Biochemist: The target is a DUF4252 domain-containing protein from Flammeovirga.

Target sequence: MKSKLFYAIALMCSLLLFNLSAQSQTKKEKKATLKQLKTKAVKDAKKQAKSLSKQGYTEIPGDLPMAMQLENSYYAKLAQDDMGNPKFFVVFQESKGESFAAAKQSAYQLCLNELATQIGSEIIGRIKTNLSNSESLNDSGSVNEVIGSYQNNVSARLGRTTPIMLLKKVDGGMTFISMSVKYPISEAERIVKDDLRKELAKKSDLQQDEIDGLLDIR

Starting nanobody sequence: DVQLVESGGGLVQPGGSLRLSCAASGDSFIPVTMGWYRQAPGKQRELVATISLYGTTNYADSVKGRFTISRDNAKNTVYLQMNSLRPEDTAVYYCNALVAPLLGSQSYYWGQGTLVTVSS

A model of the two together, with the target as the first chain:
């Protein structure tokens, strides 16, 4: 083997080993950060569970302990994708009713309403910005009506969601519910884009490339 | 209840440096994404830099190579090291954070702002 080739291979191997070591240190730093945050979440959840228990809250029989439900809600809020963006909408609502079923349904509806509000601001709002920046779209009136109508009804388009936290208190003949719901942001984006693509193709004069450009949010 | 408090603004000559700090305070919360925005008089607020919970950074093109964002998760504090300052960096700098309270929805919080003036 020629000595020139041997030195080139050795140099490339040294560069590869350096890059692998840097990647390992980055993953180690991320893992240490996650461990610190989980320790904080456990500590904070135990403190809050004690406070909620003193207020008379309990978990539903058969559900996870209150502190673990609070931890899971925290973990959902901390979850991030590779770009550092949040993975979930996480909403929290309280409600009351004369029965458990009434209070639970009321809290769930309030959660869906807040999810719709966050989808409106974080997903649909970006589509509206694309529309306002699109000087050449000829059918902007129909487009605005389709987007506005969809935004008013987006909560009905969300699939069934299960609470990640569900706590109850009974006091004075009333049932009080504390509820958290998580929803994948990527799934909400997919649903909004799929639904709006269909409605814009049906109810506007936009071409497919104009629709795709409008729905390309970053 | 969460509050963000900025510090470190001031008057500096072109080519100078400043370090901004922003501490998040409150009970039972975690700042998830933290960042810096700025607003010059008569202009819209613009992004300067963000840092994720795990240290992934993003910078506006106008500040790349001159500004460095970092965070200390134990102190719930984000920093902006500003080097090679130019007159166009003159603005009120606002701290921003996406906060995850233990009990409650995620929400964005803003600080009151700290003035940075770059003038000869």
């Amino acid at each position: 083997m020629k000595s020139k080739l041997f030195y080139a291979i050795a140099l490339m191997c040294s560069l590869l080993l350096f890059n692998l070591s840097a990647q390992s240190q980055t993953k180690k730093e991320k893992k240490a950060t996650l461990k610190q945050l989980k320790t904080k979440a456990v500590k904070d959840a135990k403190k809050q569970a004690k406070s909620l228990s003193k207020q008379g809250y309990t978990e539903i029989p058969g559900d996870l302990p209150m502190a673990m439900q609070l931890e899971n809600s925290y973990y959902a809020k901390l979850a991030q994708d590779d770009m550092g963006n949040p993975k979930f909408f996480v909403v929290f609502q309280e409600s009351k009713g004369e029965s458990f079923a009434a209070a639970k349904q009321s809290a769930y509806q309030l959660c869906l309403n807040e999810l719709a509000t966050q989808i409106g601001s974080e997903i649909i709002g970006r589509i509206k910005t694309n529309l306002s920046n699109s000087e050449s779209l000829n059918d902007s009136g129909s487009v605005n009506e389709v987007i506005g109508s969809y935004q008013n009804n987006v909560s009905a388009r969300l699939g069934r969601t299960t609470p990640i936290m569900l706590l109850k208190k009974v006091d004075g003949g009333m049932t009080f519910i504390s509820m958290s719901v998580k929803y994948p942001i990527s799934e909400a984006e997919r649903i909004v884009k799929d639904d709006l693509r269909k409605e814009l193709a049906k109810k506007s004069d936009l071409q497919q490339d104009e629709i795709d450009g409008l729905l390309d949010i970053r | 209840d969460v509050q963000l408090v900025e510090s470190g603004g001031g008057l500096v000559q072109p080519g100078g440096s400043l370090r901004l700090s922003c501490a998040a305070s409150g009970d039972s919360f975690i700042p998830v994404t933290m960042g810096w925005y700025r607003q010059a008089p008569g202009k819209q607020r613009e992004l300067v830099a963000t840092i994720s919970l795990y240290g992934t950074t993003n910078y506006a093109d106008s500040v790349k190579g001159r500004f460095t964002i970092s965070r200390d998760n134990a102190k719930n504090t984000v920093y902006l090291q500003m080097n090679s300052l130019r007159p166009e960096d003159t603005a009120v700098y606002y701290c921003n954070a996406l906060v995850a309270p233990l009990l409650g929805s995620q929400s964005y919080y803003w600080g009151q702002g700290t003035l940075v003036t770059v003038s000869s």

Structural biologist: All structures and binding effects here are inferred by computation, not observed in experiments.

Biochemist: The first trial is L53N, in the nanobody's CDR2, numbering each chain sequentially. What happens?

Structural biologist: Computed binding goes down, so the starting design remains the baseline. Leu53 rests against the target's Leu37 and Leu78, whereas the asparagine variant cannot be placed reliably. A polar amide is probably a poor partner for two leucines.

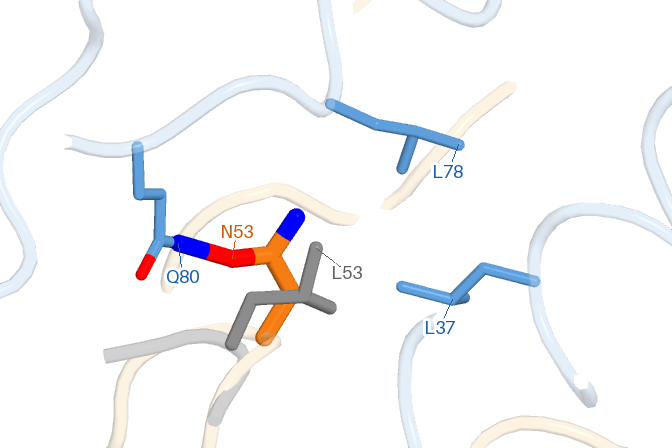
L53N beside target Leu37, Leu78 and Gln80, with the old side chain gray, the new one orange and target residues blue. In every panel, a dashed line is a polar contact in that particular model; the discussion ignores those that don't recur across predictions.

Biochemist: What about G104F, in CDR3?

Structural biologist: The modelled interaction gets much weaker, and glycine stays. The backbone of Gly104 hydrogen-bonds to target Lys77; with phenylalanine, no dependable binding arrangement emerges. The ring may not fit, or the loop may need a backbone shape that only glycine adopts easily.

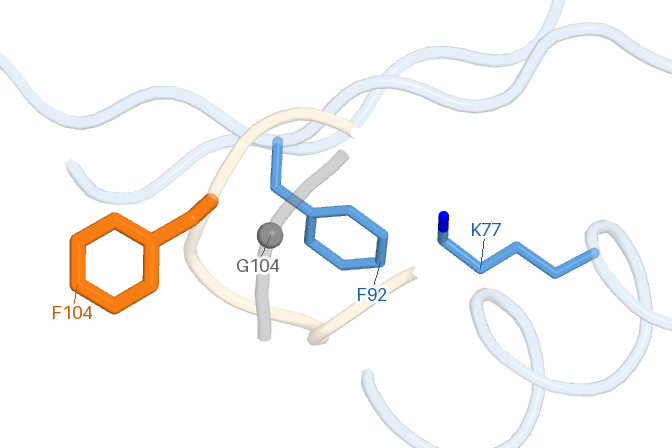
G104F with target Lys77 and Phe92.

Biochemist: And V32I, in CDR1?

Structural biologist: Computed binding is essentially unchanged, so valine is kept. Val32 only grazes target Lys77, Leu78 and Gln80, and isoleucine is similarly peripheral, brushing Pro86 instead of Leu78. Elsewhere, binder Tyr54 gains a hydrogen bond while CDR3 loses some contacts, with no evident net effect.

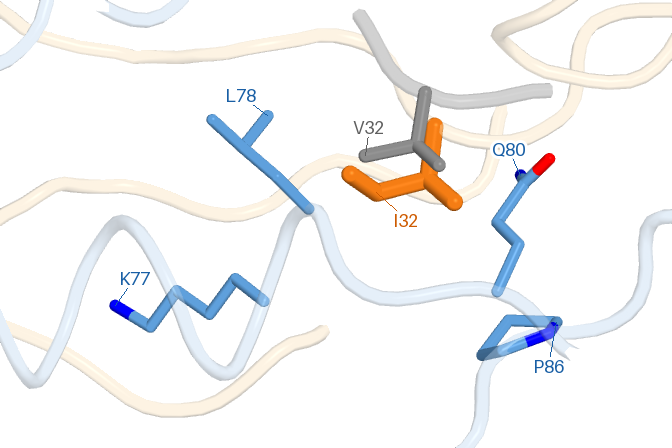
V32I near target Lys77, Leu78, Gln80 and Pro86.

Biochemist: What does Y54R do in CDR2?

Structural biologist: It is expected to enhance affinity greatly, and it enters the baseline. Tyr54 lies against the target's Lys30, Thr33, Leu34 and Gln80, while arginine keeps only the Leu34 contact. The contacts don't explain the gain. A flexible, charged side chain might suit this spot better than a rigid ring, but no salt bridge appears.

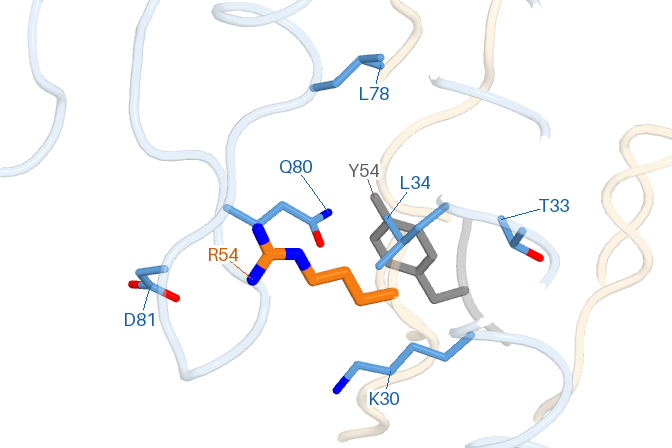
Y54R among target Lys30, Thr33, Leu34, Leu78, Gln80 and Asp81.

Biochemist: With Arg54 in place, how does S105N in CDR3 fare?

Structural biologist: The modelled interaction gets weaker, so serine stays. Ser105 touches target Val91 and hydrogen-bonds to Glu114 and the Phe92 backbone. Asparagine keeps the backbone bond and leans on Phe92 and Glu114, but loses the Glu114 bond and the Val91 contact. The nanobody also shifts, gaining some contacts and losing others, which suggests that the small hydroxyl fits where the longer amide needs extra room.

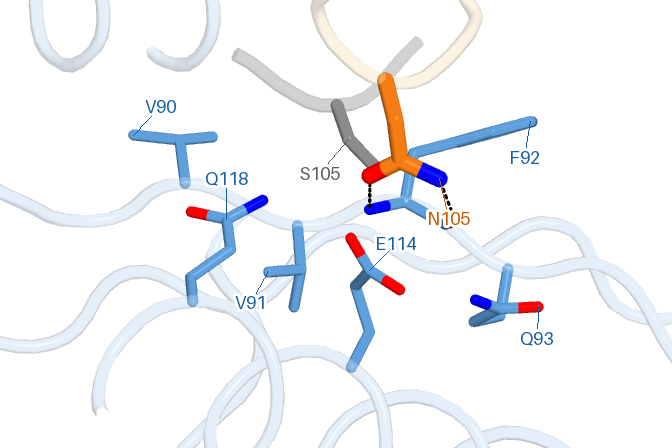
S105N with target Val90, Val91, Phe92, Gln93, Glu114 and Gln118.

Biochemist: What comes of L102I, in the same loop?

Structural biologist: Computed binding goes up, and Ile102 joins Arg54 in the baseline. Leucine contacts target Asp44, Gln48 and Tyr74; isoleucine keeps these and adds Ala45 and Leu70. Branching nearer the backbone may fit this helical surface more snugly. CDR1 could contribute too: Asp27 gains a salt bridge to target Lys47, Ser28 meets target Asp44, and the Phe29 backbone hydrogen-bonds to target Tyr74.

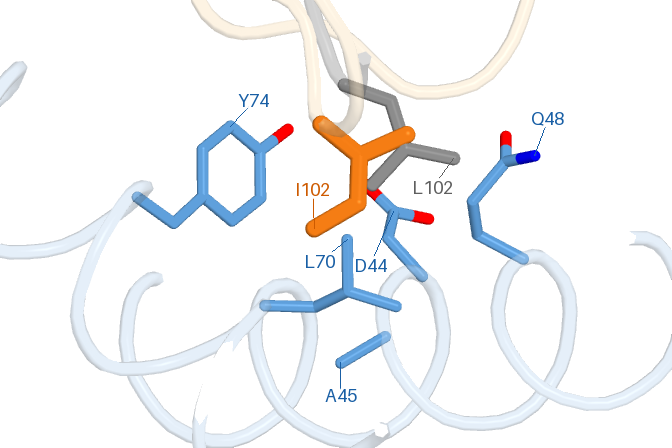
L102I among target Asp44, Ala45, Gln48, Leu70 and Tyr74.

Biochemist: How about I30Y, in CDR1?

Structural biologist: That substitution is expected to reduce affinity and is dropped. Ile30 nestles among target Leu37, Lys40, Tyr74 and Leu78, but tyrosine retains only Leu37. The contacts just gained by binder residues 27 to 29 vanish as well, so the larger ring probably displaces this stretch of loop.

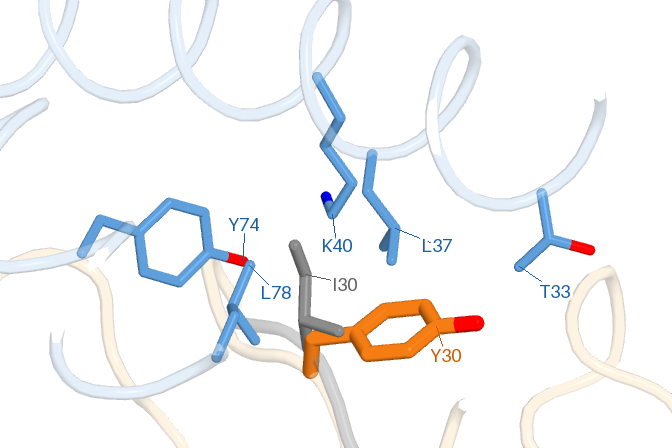
I30Y with target Thr33, Leu37, Lys40, Tyr74 and Leu78.

Biochemist: Back in CDR3, what is the effect of L103H?

Structural biologist: Computed binding goes down sharply, and leucine is retained. Leu103 sits against target Gln48, Leu52, Phe92 and Met165. Histidine loses only Met165, but it also puts a polar ring into largely hydrophobic surroundings, which likely accounts for much of the cost.

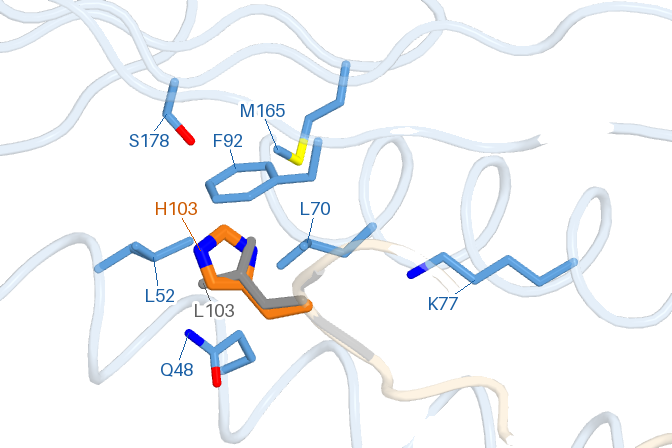
L103H among target Gln48, Leu52, Leu70, Lys77, Phe92, Met165 and Ser178.

Biochemist: And L98N, near the start of CDR3?

Structural biologist: The modelled interaction gets far weaker, leaving the baseline as it is. Leu98 presses against target Pro86, whereas asparagine finds no lasting partner. Farther along, binder Ser105 loses target Val91 and Glu114, and binder Gln106 loses its bond to the target's Val90 backbone. Leucine may both cover the proline and brace the loop.

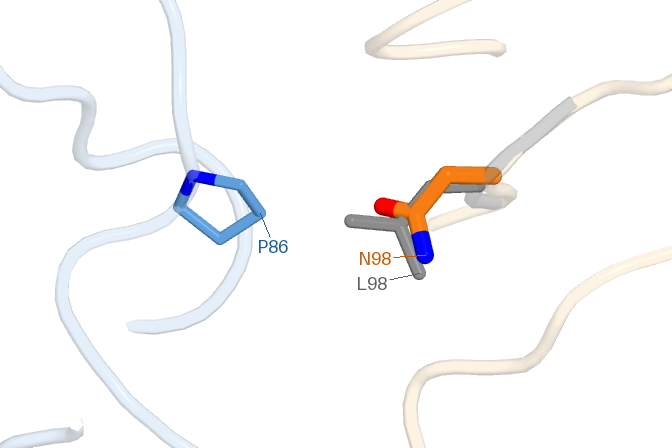
L98N beside target Pro86.

Biochemist: Does L53V change anything in CDR2?

Structural biologist: It is expected to reduce affinity, so Leu53 stays. Of leucine's target partners, Leu37 and Leu78, the shorter valine reaches only Leu37. Together with the asparagine trial, this suggests that the position needs both hydrophobicity and reach.

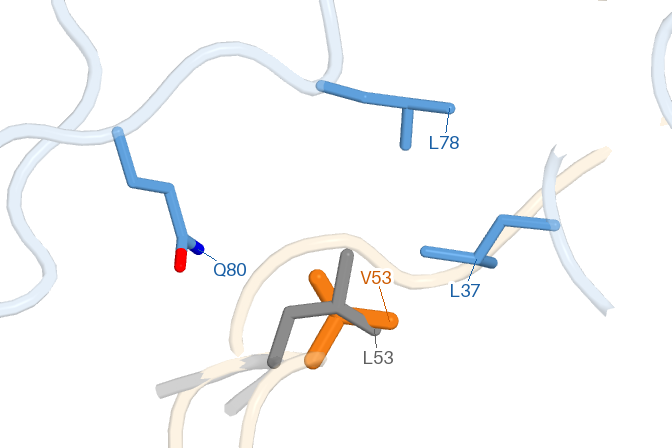
L53V near target Leu37, Leu78 and Gln80.

Biochemist: What happens with T33N, in the nanobody's CDR1?

Structural biologist: The modelled interaction gets stronger, making T33N/Y54R/L102I the baseline. Threonine merely skims target Gln80 and Gly84, while asparagine hydrogen-bonds to Gln80 and the Gly84 backbone. Its amide apparently extends just far enough to engage this target loop. The gain comes despite binder Phe29 and Gln106 losing hydrogen bonds to target Tyr74 and Val90, respectively.

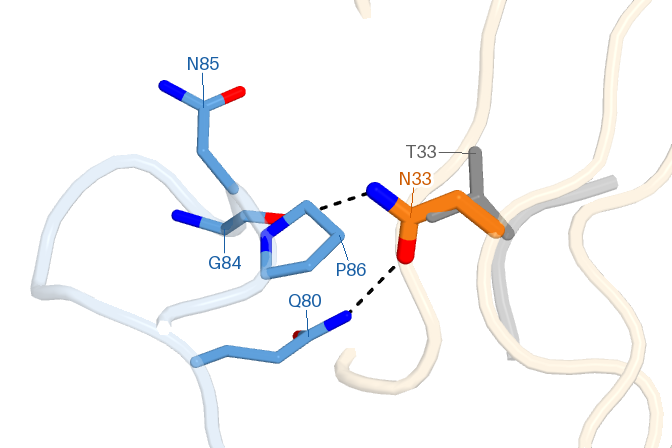
T33N with target Gln80, Gly84, Asn85 and Pro86.

Biochemist: How does P101Y in CDR3 compare with that baseline?

Structural biologist: Computed binding goes down, and proline is kept. Either residue hydrogen-bonds to target Lys77 through its backbone. With tyrosine, however, binder Asp27 loses its salt bridge to target Lys47, and binder Ser28 parts from target Asp44. Proline's rigidity may help hold the neighboring loops in position.

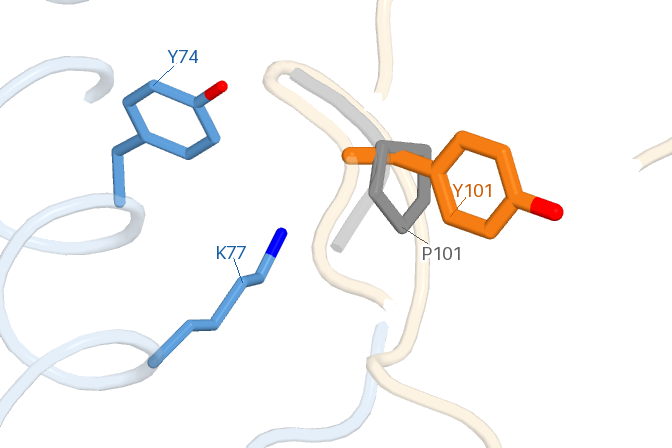
P101Y beside target Tyr74 and Lys77.

Biochemist: And T56A, in CDR2?

Structural biologist: Expected affinity stays about the same, and the baseline keeps threonine. Both side chains make only glancing contact with target Met83, so the threonine hydroxyl seems to contribute little at this edge of the interface.

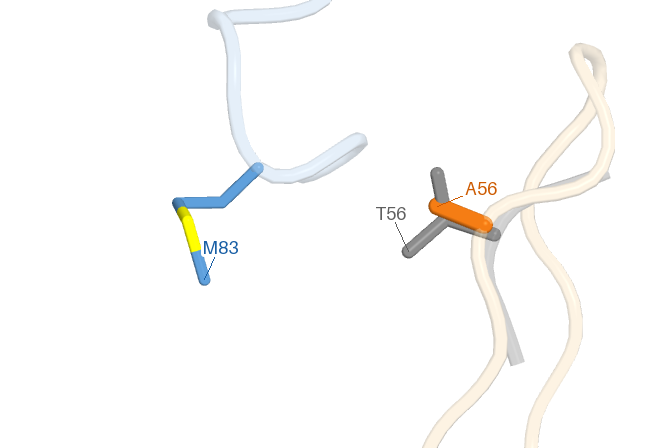
T56A near target Met83.

Biochemist: What does L98V do in CDR3?

Structural biologist: It is expected to reduce affinity greatly and is set aside. Valine is hydrophobic, but hardly reaches target Pro86, leucine's partner. The nanobody shifts and picks up other contacts, while its Asp27, Ser28 and Ile30 lose target Lys47, Asp44 and Lys40, respectively. Side-chain length evidently matters here.

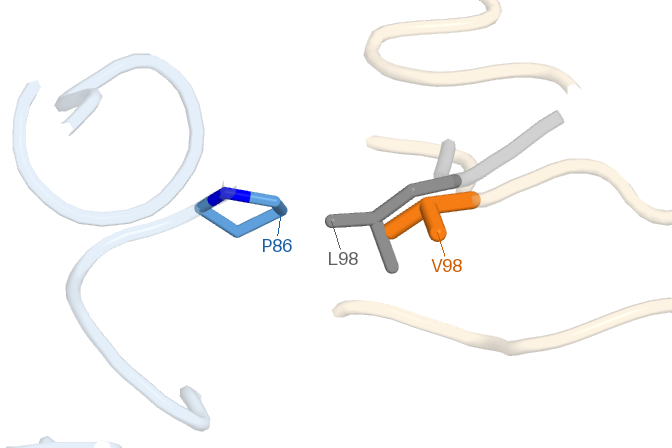
L98V with target Pro86.

Biochemist: Returning to CDR1, what about N33R?

Structural biologist: The modelled interaction gets weaker, so Asn33 remains. Arginine trades the hydrogen bonds to target Gln80 and Gly84 for one to Asn85. New backbone bonds from binder Phe29 and Val32 don't appear to compensate. The long side chain probably overshoots the partners that asparagine reaches.

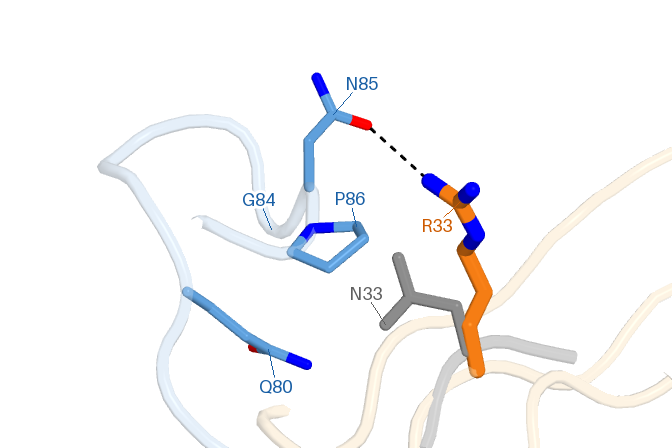
N33R among target Gln80, Gly84, Asn85 and Pro86.

Biochemist: And N33Y, at the same position?

Structural biologist: Computed binding goes down steeply, and asparagine again stays. Tyrosine hydrogen-bonds to target Asn85 and lies against Pro86, but forfeits the bonds to Gln80 and Gly84. A rigid ring may be harder to accommodate beside this loop than flexible arginine.

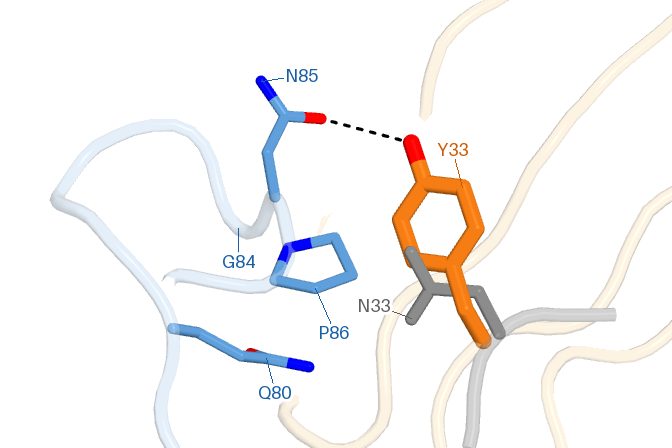
N33Y with target Gln80, Gly84, Asn85 and Pro86.

Biochemist: How does L98E fare in CDR3?

Structural biologist: The modelled interaction gets much weaker, and the substitution is discarded. Leu98 covers target Pro86, but the glutamate variant's placement is too uncertain to describe its contacts. Burying a charge against proline's nonpolar ring would plausibly be costly.

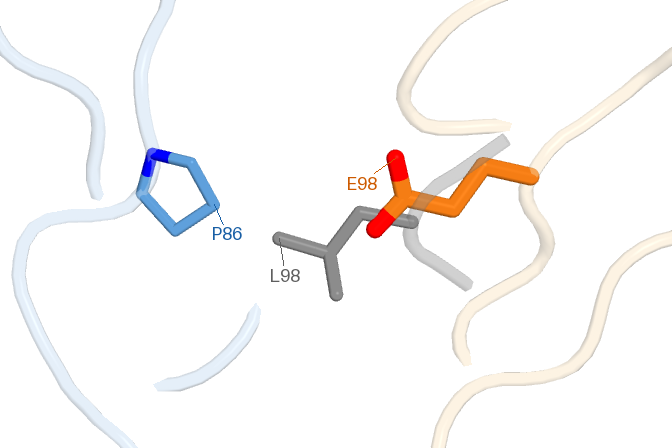
L98E near target Pro86.

Biochemist: What happens when L98N is repeated on the baseline that carries Asn33?

Structural biologist: Once more, computed binding goes down by a large margin, and leucine stays. Asparagine gives up target Pro86 without a stable replacement. Although binder Phe29 gains backbone hydrogen bonds, CDR3's Ala100, Ser105 and Gln106 lose contacts with target Tyr74, Val91 and Val90, respectively. That again suggests Leu98 supports the rest of its loop.

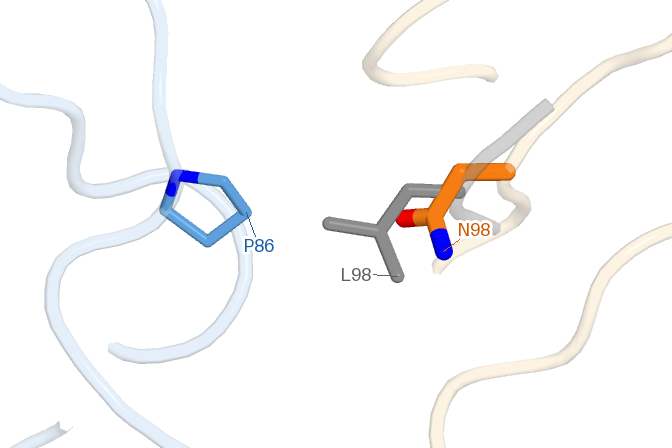
L98N next to target Pro86.

Biochemist: Which design comes out best overall?

Structural biologist: The one carrying T33N/Y54R/L102I. Its computed binding is far stronger than the starting nanobody's, and its interface is predicted with confidence.

Final sequence: DVQLVESGGGLVQPGGSLRLSCAASGDSFIPVNMGWYRQAPGKQRELVATISLRGTTNYADSVKGRFTISRDNAKNTVYLQMNSLRPEDTAVYYCNALVAPILGSQSYYWGQGTLVTVSS

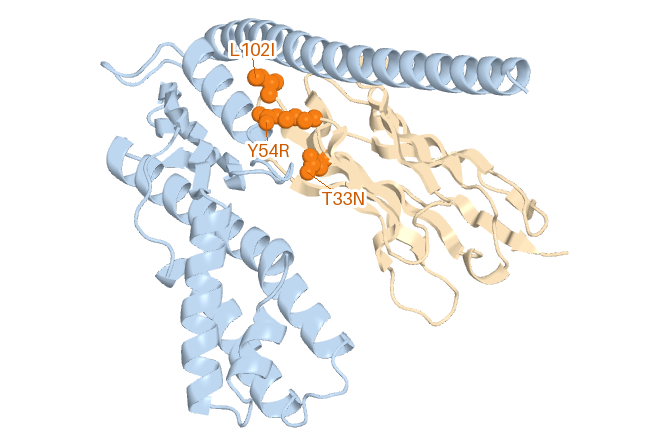
The whole final complex, with the target pale blue, the binder pale orange and side chains that differ from the start as orange spheres.

Biochemist: So what does this target want from a binder?

Structural biologist: The predictions favor aliphatic side chains of closely matched shape. On the target's helices, that means binder Ile30 and Leu53 against Leu37 and Leu78, and binder Ile102 against Ala45, Leu70 and Tyr74. Binder Leu103 suits the patch formed by target Leu52, Phe92 and Met165. Binder Leu98 covers target Pro86, and every replacement tried there greatly lowers computed binding.

For hydrogen bonds, they favor compact polar residues: binder Asn33 for target Gln80 and Gly84, and binder Ser105 for target Phe92 and Glu114. They also favor keeping binder Pro101 and Gly104, whose backbones engage target Lys77. Arginine is strongly preferred to tyrosine at binder position 54, though no contact in the final model shows why.

The predictions argue against making the binder's leucines at 53, 98 and 103 polar, shortening those at 53 and 98, enlarging Asn33 or Ser105, or placing aromatic rings at 30, 33, 101 or 104. The modest substitutions tried at its peripheral positions 32 and 56 make little computed difference.